# Side-chain replacements in a nanobody against PTS glucose transporter subunit IIA

Target, PTS glucose transporter subunit IIA from *Citroniella saccharovorans*: MFSPAEGEIIALDQVEDELFSKKMLGDGFAVIPSDGNFYAPCSGTITLFHKANHAFGITTEDGLEVLVHVGLDTVELGGEGFTPILSEGQKVQAGDLILKTNLKLLEDRGLKTVTPVTIVNFQDYSISDINYKADFKTPVLQYEKIG

Starting nanobody (numbered sequentially, not by an antibody scheme): QVQLVESGGGPVEAGGSLRLSCAASGRDLRALNVAWFRQAPGKEREFLSVLSLAIDTESIADSVKGRFTMSRDPAKITVYLQMNGLKPEDTAVYYCAAGKPKSIFRTEDESDYDDWGQGTQVTVSS

Predicted complex (target, then binder):
Amino acid sequence: MFSPAEGEIIALDQVEDELFSKKMLGDGFAVIPSDGNFYAPCSGTITLFHKANHAFGITTEDGLEVLVHVGLDTVELGGEGFTPILSEGQKVQAGDLILKTNLKLLEDRGLKTVTPVTIVNFQDYSISDINYKADFKTPVLQYEKIG
Amino acid sequence: QVQLVESGGGPVEAGGSLRLSCAASGRDLRALNVAWFRQAPGKEREFLSVLSLAIDTESIADSVKGRFTMSRDPAKITVYLQMNGLKPEDTAVYYCAAGKPKSIFRTEDESDYDDWGQGTQVTVSS
Repeated sequence: MFSPAEGEIIALDQVEDELFSKKMLGDGFAVIPSDGNFYAPCSGTITLFHKANHAFGITTEDGLEVLVHVGLDTVELGGEGFTPILSEGQKVQAGDLILKTNLKLLEDRGLKTVTPVTIVNFQDYSISDINYKADFKTPVLQYEKIG
Repeated sequence: QVQLVESGGGPVEAGGSLRLSCAASGRDLRALNVAWFRQAPGKEREFLSVLSLAIDTESIADSVKGRFTMSRDPAKITVYLQMNGLKPEDTAVYYCAAGKPKSIFRTEDESDYDDWGQGTQVTVSS
């Protein structure tokens, strides 16, 4: 599984929202994006695209459910600053462009741009340690279905 | 532990409307999936709808799509089921249920919900 954006990989427990830092929406990592383009972190189907465009989810063929939530509290923008490139229901490969985000707009509104990337059904998988040194084209983590 | 209390049931004439409420209390409420199920006499419990409180997304069963909608109080952990165009076949005990997210999309199974309300009776007369 890859980072959905160019930027700094940080531990999920460093995210300034307990919803993510306490793994209430699964386990994974976060990225502090350096660029507003957001890509599929894995191959699968876009099974969720929030109507406000700030969050999307991908389900892999083997059932892994990945949530990408761009920034914190960004639902408050009501879609402003988010340009969807793909739609819910579309099949994707890792690295496909899904969403463009105006990071400057988020920052000007005082919103955090840190982007949690979580496996919601993480208890069904063995997940590797996070590669915090991963570049955009290097896997951040590996997973294997349990059982 | 999460405690759930349904309200708003009762008798209603066919074609009428009701709004059910599910008040949640406990810990970690922001992360819940809150669902509505119903059970008619002599039938298995049927999934109706779910709302993810964490990411503010909903899913509605095809059997009631277009007639039933979910909403929530933005200030409280109270979830609503708006039921319009009610039919005698909608007569059932309606339950709200809550669970921590184990899946974003496959939430129709009763086993995905850890806490259940006592139910509220809806009776639709012809």

All structures were modeled, and every effect on binding is a prediction rather than a measurement.

## Round 1: I55M

The CDR2 replacement I55M was predicted to be harmless but no improvement, so the starting nanobody remained the parent sequence. Methionine kept isoleucine's backbone hydrogen bond to target H50 and also reached target L67 and H69. That extra packing brought no evident benefit.

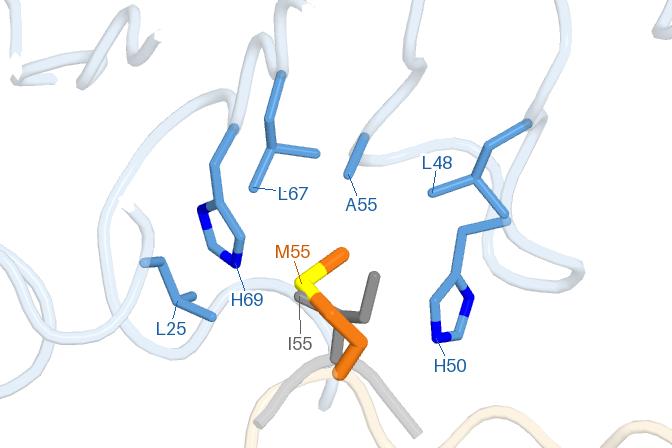
I55M near target H50, L67 and H69, with the old side chain gray, the new one orange and target residues blue. Dashes in these pictures mark polar contacts in a single prediction; a bond that most other predictions lack is treated as absent in the text.

## Round 2: A31K and P101V

Combining A31K in CDR1 with P101V in CDR3 gave a large predicted loss. Both positions kept their respective partners, target M24 and L25. Binder I55 gained contact with target L25, while binder D28 left target M24. Lysine may have suited this nonpolar patch poorly, but neither replacement was tested alone.

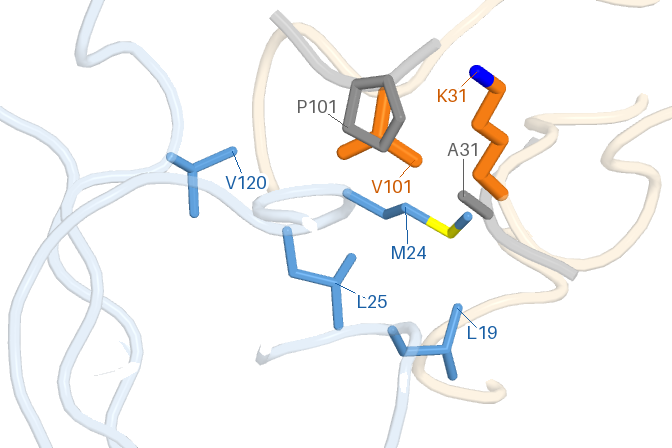
A31K and P101V beside target L19, M24 and L25.

## Round 3: R30F

R30F, in CDR1, was disfavored by the calculation. Arginine had formed a salt bridge with target D17 and rested against target L19. Phenylalanine could not pair with the acid and only grazed the leucine, apparently giving up a charge interaction for little hydrophobic return.

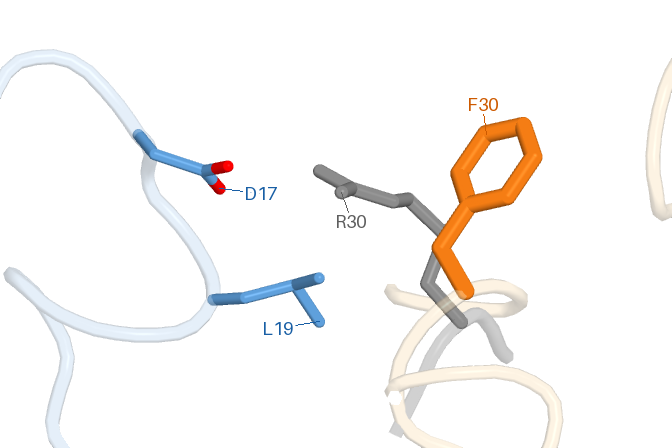
R30F with target D17 and L19.

## Round 4: D28K and R30K

The CDR1 pair D28K and R30K was predicted to be harmful. Position 28 lost its contact with target M24, and K30, although still positive, made no salt bridge with target D17. Binder P101 also left target L25, while binder F105 gained target G57. Lysine may have lacked arginine's reach, though D28K could also have contributed.

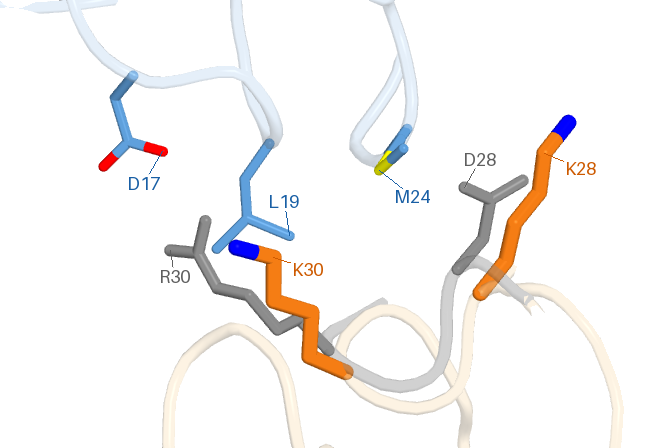
D28K and R30K near target D17, L19 and M24.

## Round 5: I55S

The calculation strongly disfavored I55S in CDR2. The nanobody could no longer be placed reliably on the target, so new contacts could not be assessed. Since methionine had been tolerated, the position probably needed nonpolar bulk, perhaps to support its backbone hydrogen bond to target H50.

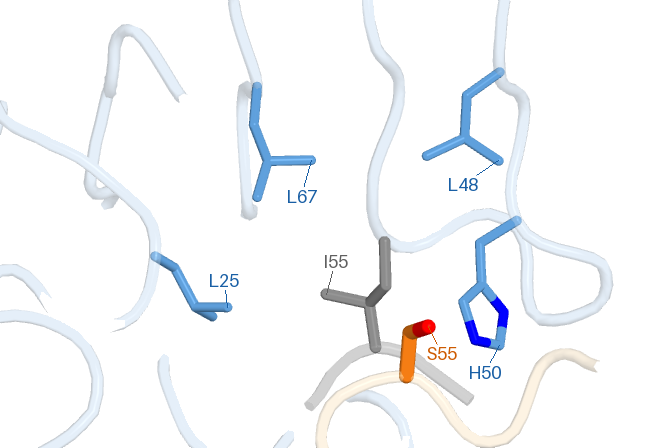
I55S with target L25, L48, H50 and L67.

## Round 6: S103T

S103T in CDR3 was predicted to be neutral and was not carried forward. Threonine, which shares serine's hydroxyl group, preserved the hydrogen bond to target E65, and its added methyl group found no new partner.

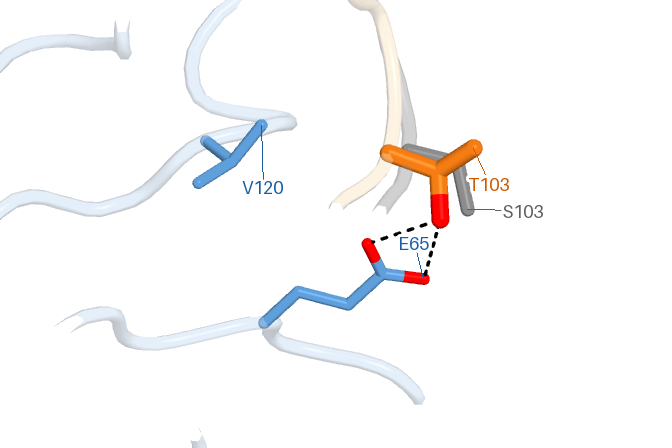
S103T beside target E65 and V120.

## Round 7: A54L and T57W

Together, the CDR2 replacements A54L and T57W produced a predicted loss. Position 54 still lay against target L19 and L25, and position 57 against target L48. Both side chains grew without gaining partners, so crowding was plausible, but the contacts did not establish a cause.

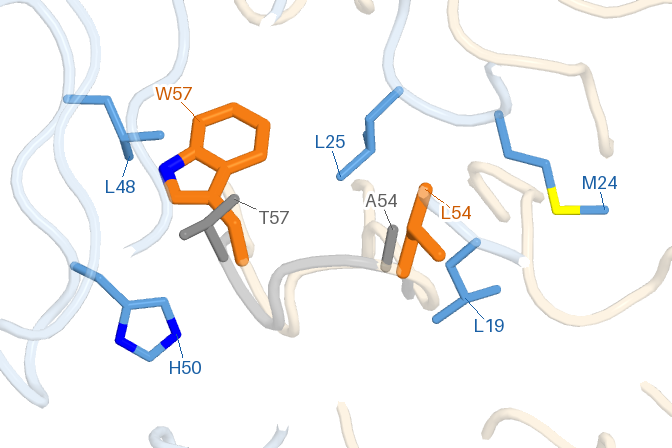
A54L and T57W near target L19, L25 and L48.

## Round 8: K102F

K102F in CDR3 was predicted to be harmful. Lysine had only skimmed target E65, V120 and N121, whereas phenylalanine settled against V120. However, binder S103 and I104 lost their hydrogen bonds to target E65, and binder F105 exchanged target T47 for G57. The ring seemed to gain its contact by disturbing the adjoining loop.

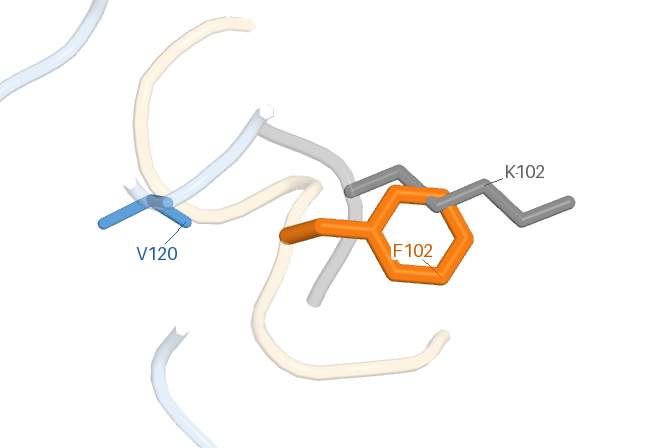
K102F next to target V120.

## Round 9: K100L

K100L in CDR3 was predicted to be helpful and entered the parent sequence. Lysine had made no lasting target contact, while leucine lightly touched target M24; binder R30 lost its packing against target L19. A nonpolar residue may have been a better neighbor for methionine, although so faint a contact did not fully explain the gain.

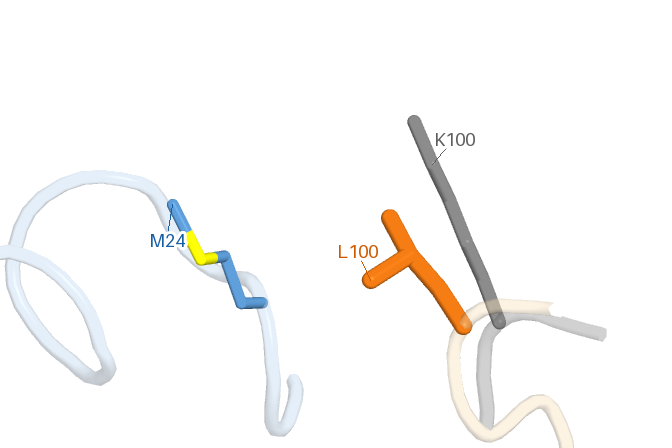
K100L next to target M24.

## Round 10: A54E

In CDR2, A54E was disfavored relative to the new parent sequence. Glutamate retained alanine's contacts with target L19 and L25, adding a backbone hydrogen bond to target H50 and a hydrogen bond to target H69. Binder R30, T57 and L100 also gained packing. The cost of fitting a larger, charged group beside leucines may have outweighed these additions.

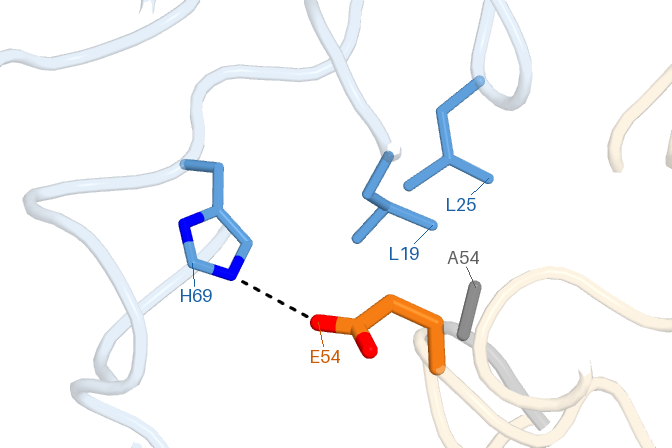
A54E with target L19, L25 and H69.

## Round 11: A54G

At the same position, A54G was favored by the calculation and was carried forward. Glycine gave up alanine's packing against target L19 and L25, merely brushing the latter. Meanwhile, binder R30 regained target L19, and binder D56 gained hydrogen bonding to target H50. Removing the side chain may have let the loop seat better, consistent with the losses in variants carrying leucine or glutamate.

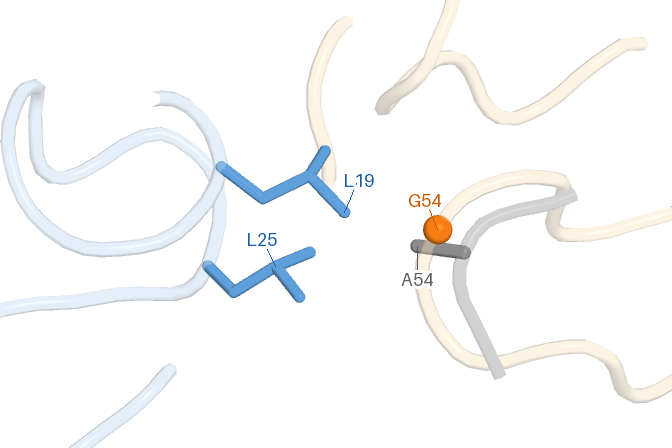
A54G with target L19 and L25.

## Round 12: R30A

A predicted loss followed R30A in CDR1. Alanine removed the salt bridge to target D17 and scarcely reached target L19, and binder R106 lost a salt bridge with target D124. New contacts from binder I55 and L100 did not compensate. As in round 3, arginine's long, charged side chain appeared to matter.

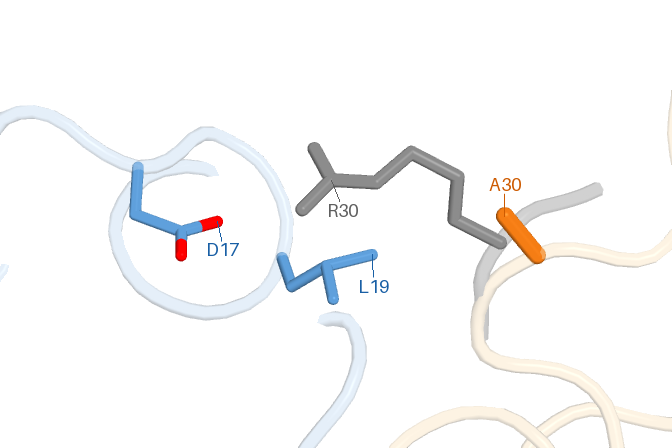
R30A beside target D17 and L19.

## Round 13: D28I and I104K

D28I in CDR1 with I104K in CDR3 was predicted to be very harmful. Position 28 disengaged from target M24. K104 stayed against target E65 but lost isoleucine's backbone hydrogen bond to it and the contact with target V120. Binder S103 and D56 also lost hydrogen bonds, although I55 and F105 gained contacts. Lysine may have fitted a partly nonpolar site poorly despite the nearby acid, but its effect was not isolated.

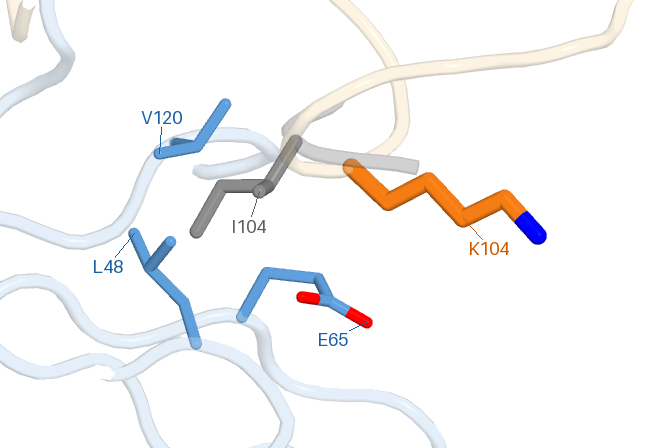
I104K among target L48, E65 and V120.

## Round 14: A31G and D112F

A31G in CDR1 and D112F in CDR3 yielded a predicted gain, and both joined the parent sequence. Alanine had rested on target M24, whereas glycine only skirted target L19, M24 and L25. Position 112 had no persistent target contact before or after.

Elsewhere, binder I55 recovered its backbone hydrogen bond to target H50, and binder D56 and L100 met target V75 and M24, respectively. Binder D28 lost its packing, D56 a hydrogen bond and R106 its salt bridge to target D124. The loops may have resettled, but neither replacement could be credited alone.

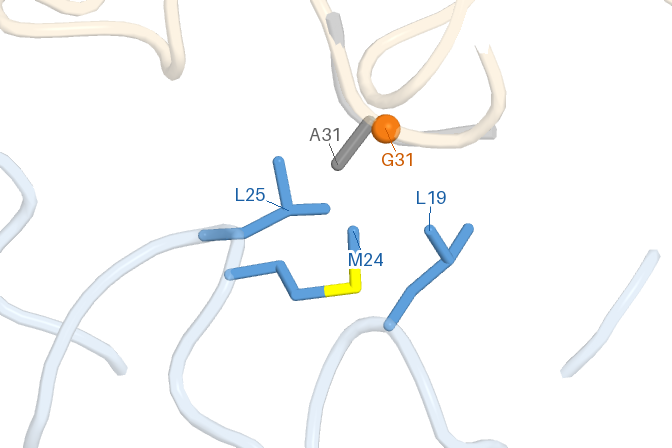
A31G near target L19, M24 and L25.

## Round 15: D56E and I104F

The calculation disfavored D56E in CDR2 combined with I104F in CDR3. Glutamate reproduced aspartate's contacts with target H50 and V75. Phenylalanine kept isoleucine's contacts with target L48, G57, E65 and V120 and extended to T47 and V66. These retained and added contacts left the loss unexplained.

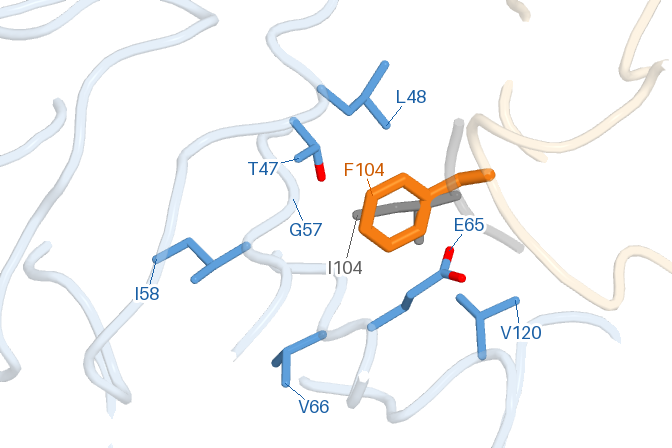
I104F among target T47, L48, G57, E65, V66 and V120.

## Round 16: G31D and F105T

Pairing G31D in CDR1 with F105T in CDR3 led to a large predicted loss. Aspartate lay against target M24, which glycine had hardly reached. Threonine kept phenylalanine's contacts with target T47 and E65 and added hydrogen bonds to E65, but binder R106 lost its salt bridge to that residue, and binder D56 and I104 lost some packing. A charge beside methionine, removal of the aromatic ring, or both could have been responsible.

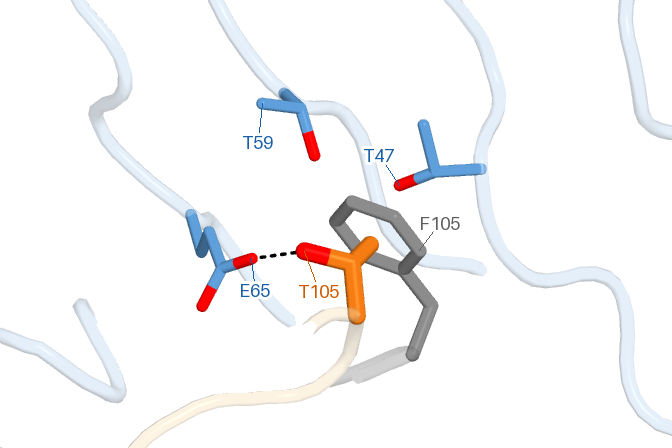
F105T with target T47, T59 and E65.

## Round 17: P101T and I104Y

The CDR3 replacements P101T and I104Y were predicted to be harmful. Threonine preserved proline's contact with target L25. Tyrosine kept isoleucine's contacts and added hydrogen bonds to target T47, T59 and the I58 backbone. Binder D28 and I55 gained contacts, while binder D56 and L100 lost target V75 and M24. Burying a hydroxyl group or losing proline's rigidity may have cost more than the new bonds returned.

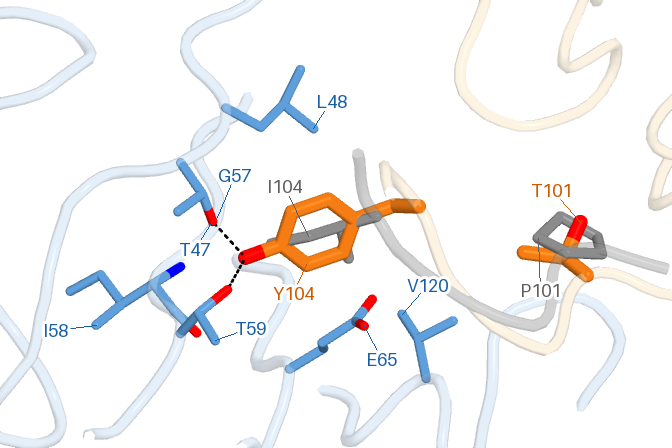
P101T and I104Y with target T47, I58, T59 and E65.

## Final design and predicted preferences

The best design came from round 14 and carried A31G, A54G, K100L and D112F. It showed a large predicted gain over the starting nanobody, and its interface was modeled with confidence.

Final sequence: QVQLVESGGGPVEAGGSLRLSCAASGRDLRGLNVAWFRQAPGKEREFLSVLSLGIDTESIADSVKGRFTMSRDPAKITVYLQMNGLKPEDTAVYYCAAGLPKSIFRTEDESFYDDWGQGTQVTVSS

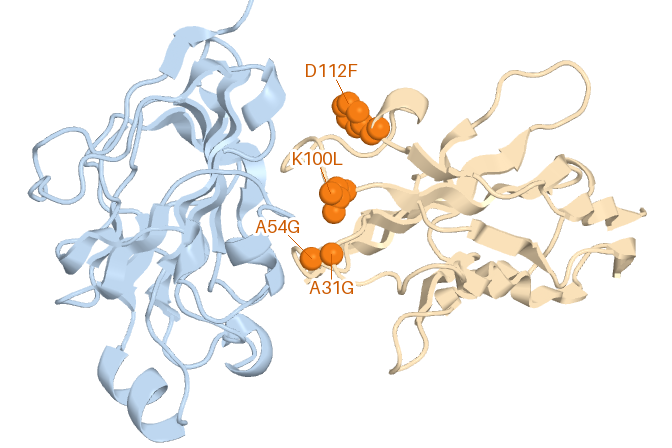
The final complex, with the target pale blue, the binder pale orange and side chains that differ from the start as orange spheres.

The predictions favored a CDR3 that combined polar bonds to target E65 with nonpolar packing around it. The bonds came from a hydroxyl at binder position 103 (serine or threonine), the I104 backbone and the charge of R106. Binder I104 and F105 together covered target T47, L48, G57 and V120, while binder L100 and P101 met target M24 and L25.

In the other loops, the calculation preferred arginine at binder position 30, paired with target D17 in earlier models and E18 in the final one. It accepted isoleucine or methionine at position 55, which joined binder D56 in backbone hydrogen bonding to target H50. Glycine was favored at position 54, and at position 31 when accompanied by D112F.

The predictions argued against replacing binder R30, shrinking I55 to serine, enlarging position 54 or placing phenylalanine at 102. Charged residues at 31 and lysine or aromatic residues at 104 were also disfavored, though only in paired replacements. Added contacts alone were a poor guide, since several variants gained hydrogen bonds or packing and still gave a predicted loss.